Researcher: The target is a polymorphic toxin type 50 domain-containing protein from Lactobacillus, possibly just one domain of it: MKTGKFDWNELNAEQYNKHVKGTPEFDNYAKGRKRPVSELIISPVETQALIDKYGKKRQNTDKQKVLFNHNSYIGLWADINGNYYPTKQGRIGYSKRGCHVTPQKPDYLK

The starting nanobody, numbered sequentially, is: DVQLQASGGGSVQAGGSLRLSCVASQNVSTFLMIGWYRQVPGSQRERVALIVYDGTRYAGSVEGRFTISRDNAKNSIYLQMNNLKPEDSAVYYCRALRGNEYWGQGTQVTVSS

Here is the predicted structure of the unmutated complex.
Amino acid sequence: MKTGKFDWNELNAEQYNKHVKGTPEFDNYAKGRKRPVSELIISPVETQALIDKYGKKRQNTDKQKVLFNHNSYIGLWADINGNYYPTKQGRIGYSKRGCHVTPQKPDYLK
Amino acid sequence: DVQLQASGGGSVQAGGSLRLSCVASQNVSTFLMIGWYRQVPGSQRERVALIVYDGTRYAGSVEGRFTISRDNAKNSIYLQMNNLKPEDSAVYYCRALRGNEYWGQGTQVTVSS
């Protein structure tokens, strides 16, 4: 059993890299999926800033997610057909090993 | 289908300038994102500069030195690179999104000290 306390607000580097075009993590993640991988276009420092700004302070469960709308583009959202669309919207996902940000479908497509 | 043709690379001494060009087979005004990326052998591909709709973004290492632009009349995307440093040496690739993504073939930039 873990000590019962985690810092869920720290960006997980591996999870971040799964959404960065050009990394081995991105390529490996893309191989195992039927859907294209949505891409972050912001740095780890910028990503941590989004988590700090929009994220919840420490979570009681590792399954929670936070949706947010930012004021500048954070990524390229991929649809099922392989098309990419710039988005200001994201989702912060939490796990026992920290958190990550995934681009979300932009409002102008809804 | 979109084809991107990159050019303008070459060898230059540190402190010099180069202008990269990328000519598109389609009207560049229809692209949702236009960008330049670079890659050194054995390293991952790095984002350098992007135009996303009407906003620009730059990697911190090139901000203030590089300028991305487009010229709709010439169907071209440019990267003006000033005050070049040896660490800017790489193959530079242009990228465009119009739903699908498209890449240029790359152009080599070599900066000697």

Modeller: Every structure and change in binding discussed here is computed, not measured.

Researcher: Is the variant with L50V and L97Q a stronger binder than the starting design?

Modeller: No, it is predicted to be far weaker. Originally, L50 in CDR2 rests on target I41, and L97 in CDR3 on target L76 and Y84. The variant has no reliable pose. Shortening one hydrophobic side chain and making the other polar could each do harm.

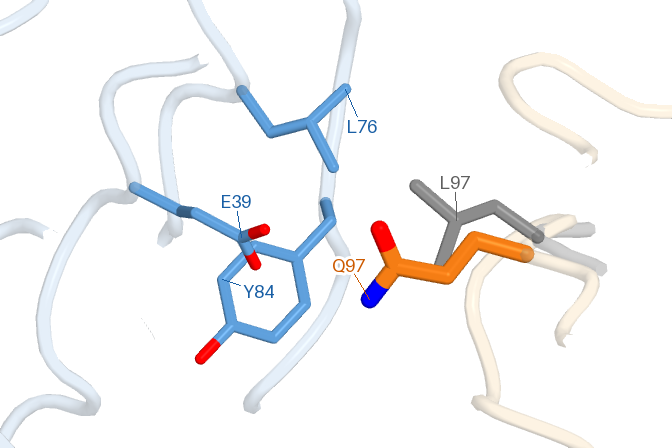
L97Q near target E39, L76 and Y84, with the old side chain gray, the new one orange and target residues blue. Here and below, any dashes link polar atoms that lie close in one sampled model; the text counts only contacts that most of the models share.

Researcher: A colleague thinks G99H weakens binding. Does it?

Modeller: Yes, greatly, according to the prediction. G99 in CDR3 makes a backbone-to-backbone hydrogen bond with target Y84. With histidine the placement becomes uncertain, perhaps because that close approach needs glycine's small size or flexibility.

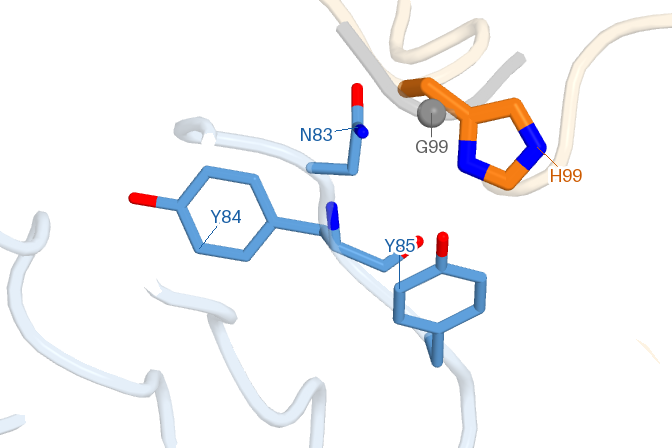
G99H near target N83, Y84 and Y85.

Researcher: Does binding rise after N100H with E101Y?

Modeller: No, predicted binding falls sharply, leaving no dependable pose. In CDR3, the backbone of N100 hydrogen-bonds to target N83, and E101 forms a salt bridge with target K21. Tyrosine cannot supply that charge, though either edit might be responsible.

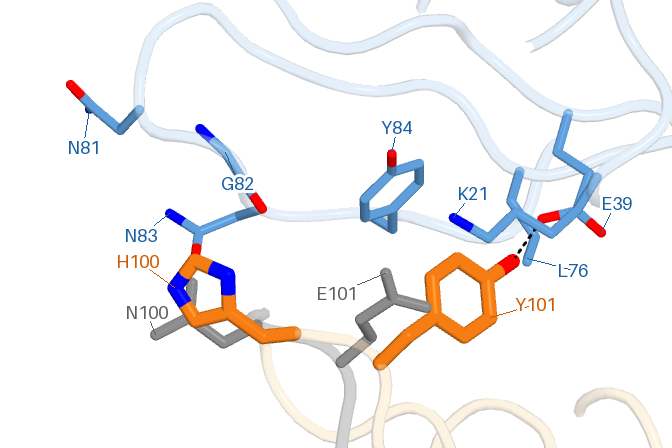
N100H and E101Y near target K21, N83 and Y84.

Researcher: How does R95K affect affinity?

Modeller: Computed affinity drops steeply. R95 in CDR3 forms a salt bridge with target E39, despite lying near the positive target K21. Lysine keeps the charge but yields no convincing complex, suggesting that arginine's reach or broad hydrogen-bonding tip matters.

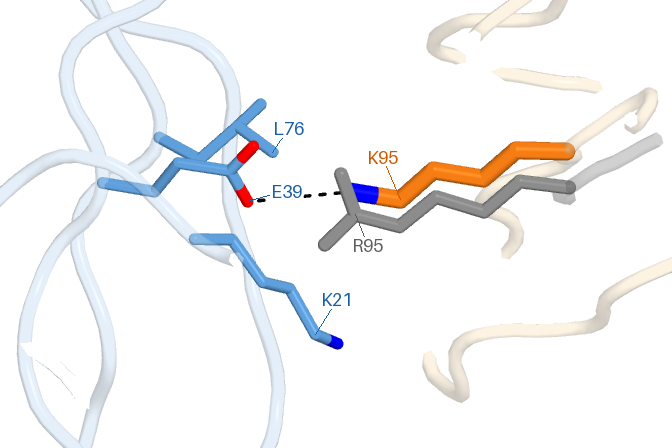
R95K near target K21, E39 and L76.

Researcher: Is the V52K variant a stronger binder?

Modeller: No, it is predicted to be much weaker, with an unresolved pose. V52 in CDR2 nestles against the rings of target Y73 and P86, probably a poor place for a long, charged side chain.

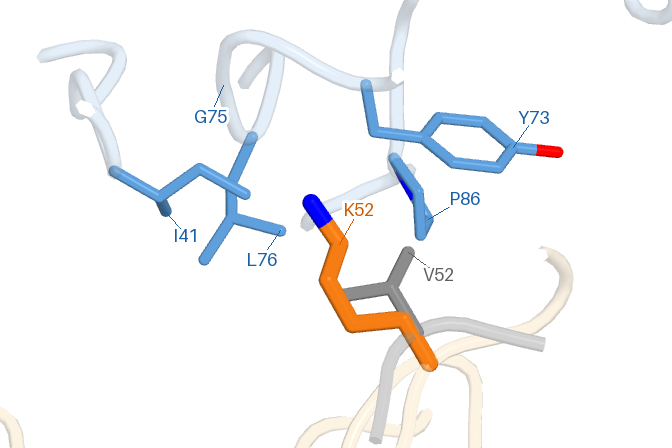
V52K, laid onto the earlier design's pose, near target Y73 and P86.

Researcher: My colleague expects poorer binding from G99D with N100D. Do you agree?

Modeller: Yes, the prediction is far poorer, and the pose cannot be trusted. The original residues use their backbones to bond with target Y84 and N83. Losing glycine may again disturb the loop, but the adjacent negative charges could also contribute.

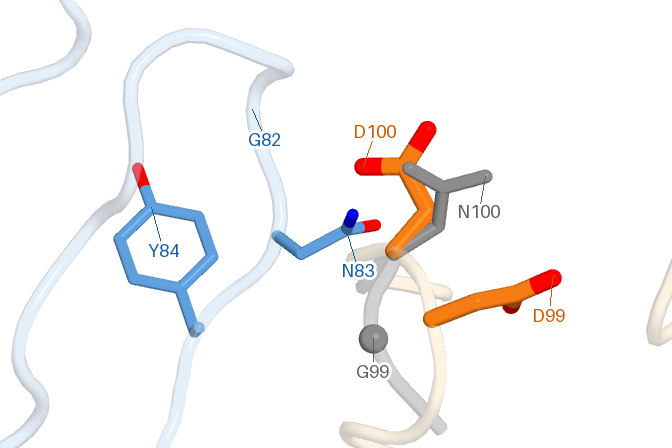
G99D and N100D, laid onto the earlier design's pose, near target G82, N83 and Y84.

Researcher: Does binding rise after R57N?

Modeller: No, modelled binding falls a long way. R57 in CDR2 lies against target I41 and I42, hydrogen-bonds to the I41 backbone and forms a salt bridge with target E46. Short, neutral asparagine may be unable to replace these contacts, and no clear pose emerges.

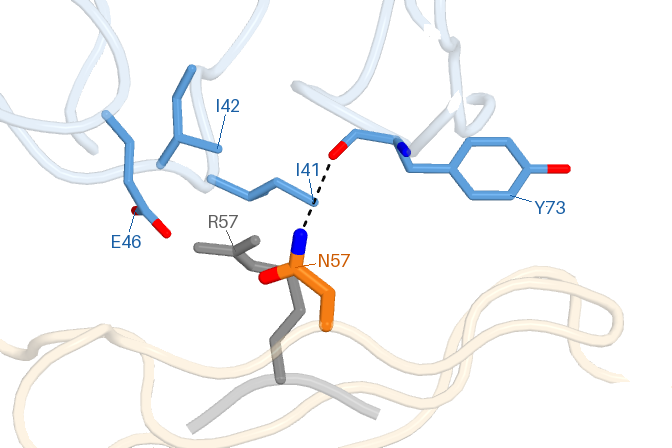
R57N near target I41, I42 and E46.

Researcher: What does L50V alone do to affinity?

Modeller: Predicted affinity decreases greatly, again without a credible pose. Valine may fall short of target I41, which leucine reaches. This edit could account for the first variant's loss, so the effect of L97Q remains unknown.

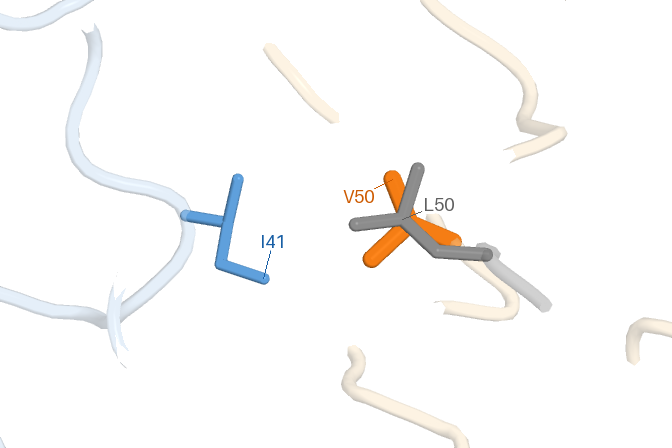
L50V near target I41.

Researcher: Is the N100R variant stronger than the working design, still our starting sequence?

Modeller: Yes, it is predicted to be stronger, and becomes the working design. Position 100 keeps its backbone bond to target N83, and arginine adds a hydrogen bond to the backbone of target N81, plausibly through its longer reach. Binder L32 loses contact with target Y85.

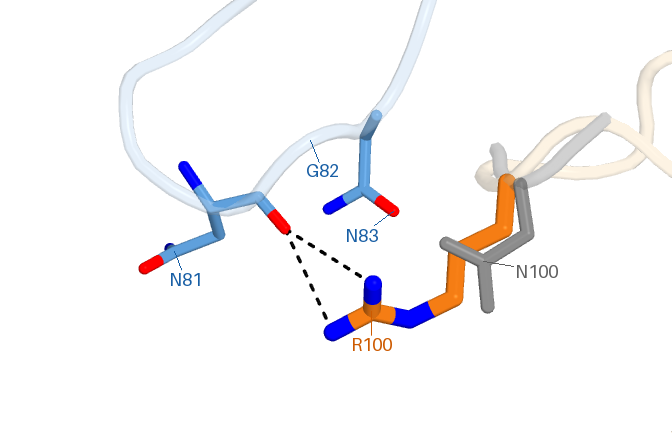
N100R near target N81, G82 and N83.

Researcher: My colleague suspects that adding R57F and L97I weakens binding. Is that so?

Modeller: No, predicted binding is stronger, and both edits carry forward. F57 gives up arginine's polar bonds and its contact with target I42, but lies against target I41 and Y73. I97 retains target L76 and Y84, while binder R47 loses a hydrogen bond to the target L40 backbone. Aromatic packing may compensate, though neither edit can be credited separately.

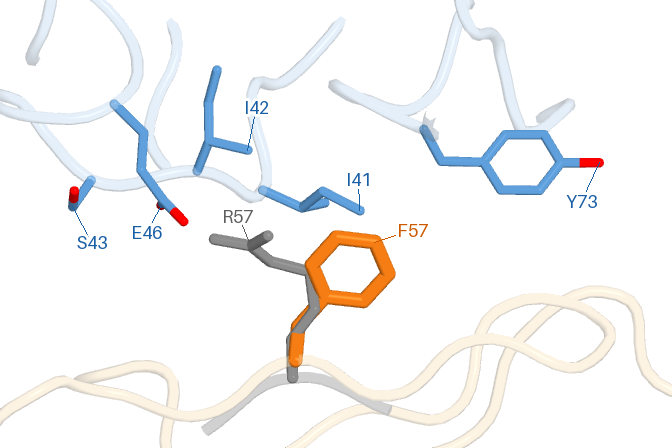
R57F near target I41, E46 and Y73.

Researcher: Does binding rise after L50D?

Modeller: No, it falls in the prediction. Aspartate loses leucine's hold on target I41, and new contacts between binder Q44 and target D27 apparently do not compensate. As with valine, a shorter side chain seems unsuitable.

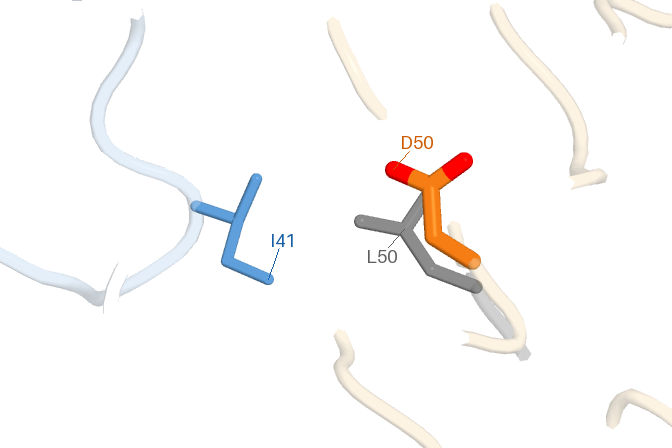
L50D near target I41.

Researcher: How does L32K affect affinity?

Modeller: Predicted affinity increases, so K32 joins the working design. In CDR1, leucine now touches only target P86. Lysine contacts target Y85 as well and hydrogen-bonds to the target Y84 backbone, although binder Y53 loses a hydrogen bond to target Y108. A long hydrocarbon stem with a donor at its tip seems to suit this spot.

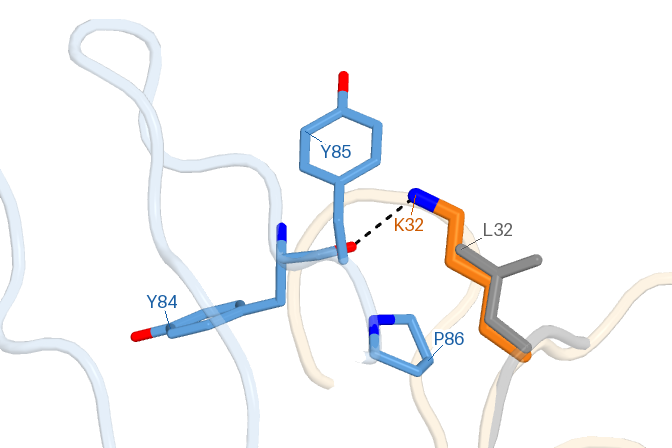
L32K near target Y84, Y85 and P86.

Researcher: Is the reverted R100N variant stronger than the working design?

Modeller: No, it is predicted to be weaker, so arginine stays. This agrees with the earlier gain, but the contacts do not explain it: both residues now merely graze the target around G82, N83 and Y84.

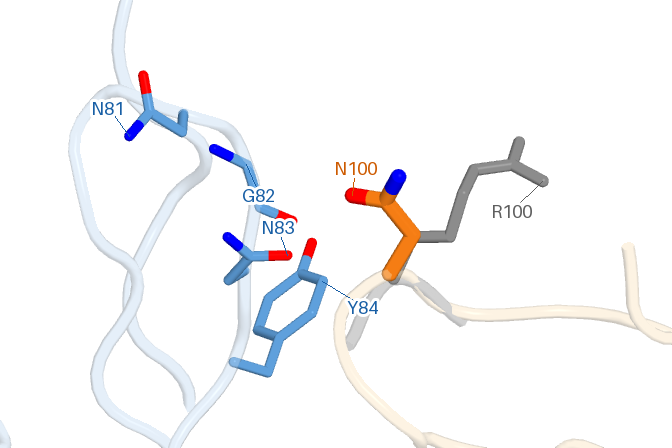
R100N near target N81, G82, N83 and Y84.

Researcher: My colleague thinks K32S with F57S binds more poorly. Is that true?

Modeller: No, computed binding is comparable, and the working design stays. S32 keeps only target P86, and S57 loses target I41 and Y73. Binder R45 and R95 also lose contacts, while binder Y53 regains its bond to target Y108. The contacts leave this tolerance unexplained, but K32 and F57 appear not to be essential.

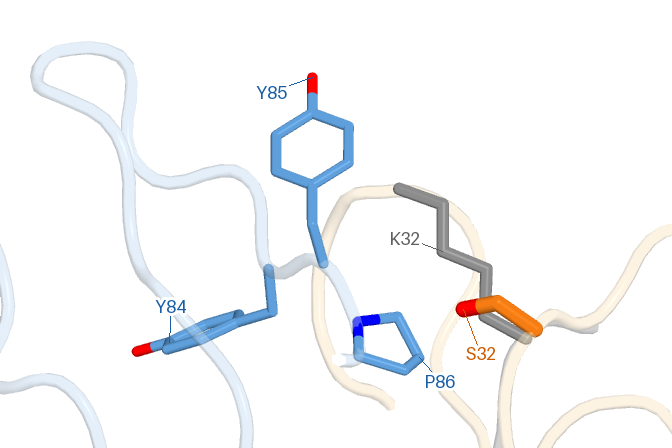
K32S near target Y84, Y85 and P86.

Researcher: Does binding rise after I34M?

Modeller: No, it stays flat in the prediction, so I34 remains. Neither side chain at this CDR1 position steadily contacts the target. Binder W103 slips off target K21 at no apparent cost.

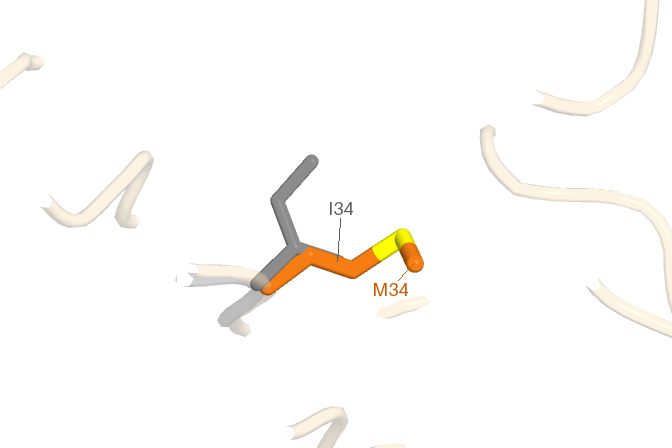
I34M, with no target residue close enough to be drawn.

Researcher: What is the effect of R95H on affinity?

Modeller: A large predicted decrease, with no trustworthy pose. Arginine pairs with target E39 and leans on target K21. Histidine is shorter and mostly neutral, so it probably cannot sustain the salt bridge.

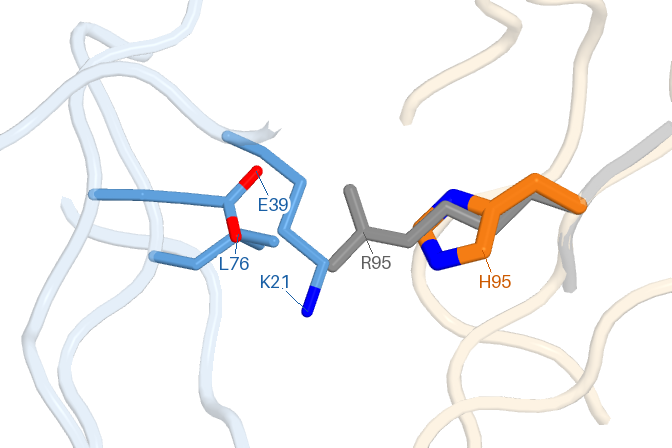
R95H, laid onto the earlier design's pose, near target K21, E39 and L76.

Researcher: Is the variant with F57L and I97P a stronger binder?

Modeller: No, it is predicted to be far weaker. L57 keeps target I41 but loses Y73, and P97 keeps target L76 but loses Y84. Other contacts shift, including a new salt bridge from binder R47 to target E46. Since serine at 57 is tolerated in another pairing, I suspect proline distorts CDR3, but the edits are not separated.

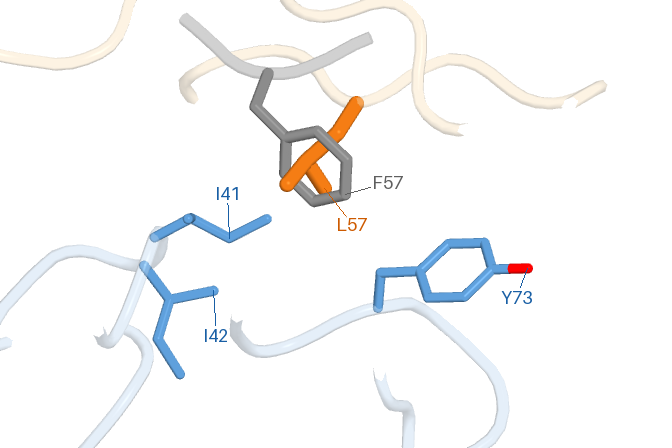
F57L near target I41, I42 and Y73.

Researcher: My colleague expects R100K to weaken binding. Does it?

Modeller: No, predicted binding is comparable, so R100 stays. Lysine hydrogen-bonds to the target N81 backbone, where arginine now only brushes the neighbouring residues. Elsewhere, binder Q44 and V52 gain contacts while R47 and W103 lose some. Either long, positive side chain seems to serve.

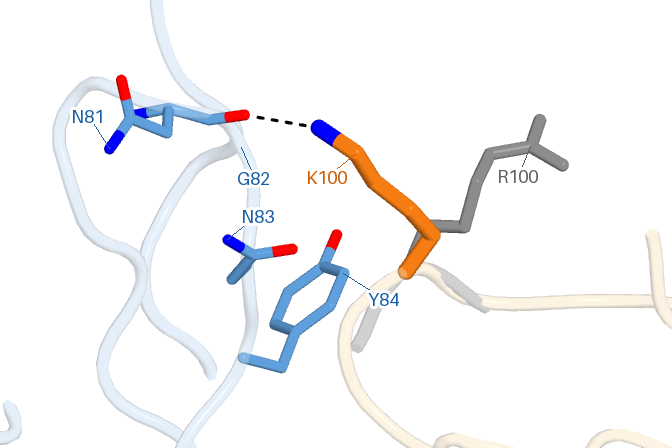
R100K near target N81, G82, N83 and Y84.

Researcher: Which design is best overall?

Modeller: The one carrying L32K, R57F, L97I and N100R, which has a confidently modelled interface and far better predicted binding than the start: DVQLQASGGGSVQAGGSLRLSCVASQNVSTFKMIGWYRQVPGSQRERVALIVYDGTFYAGSVEGRFTISRDNAKNSIYLQMNNLKPEDSAVYYCRAIRGREYWGQGTQVTVSS

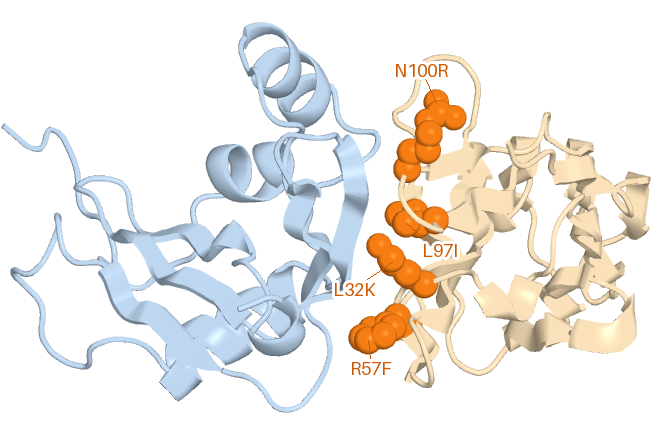
The final complex, with the target pale blue, the binder pale orange and side chains that differ from the start as orange spheres.

Researcher: What does this target want from a binder?

Modeller: The predictions favor hydrophobic packing supported by precise polar contacts. Keep binder L50 against target I41, V52 against target Y73 and P86, and isoleucine or leucine at 97 against target L76 and Y84. In CDR3, they favor R95 for target E39, glycine at 99 for the backbone bond to target Y84, and arginine or lysine at 100. E101 pairs with target K21, though it is never changed alone. Framework R45 and R47 add hydrogen bonds to the backbone of target G22 and I41.

K32 and F57 fit the target's tyrosine-rich surface, but replacing both with serine is tolerated. The predictions argue against shortening 50, putting lysine at 52, replacing R95 or G99, and using asparagine at 57. Proline at 97 is also suspect, although that evidence comes from a paired edit.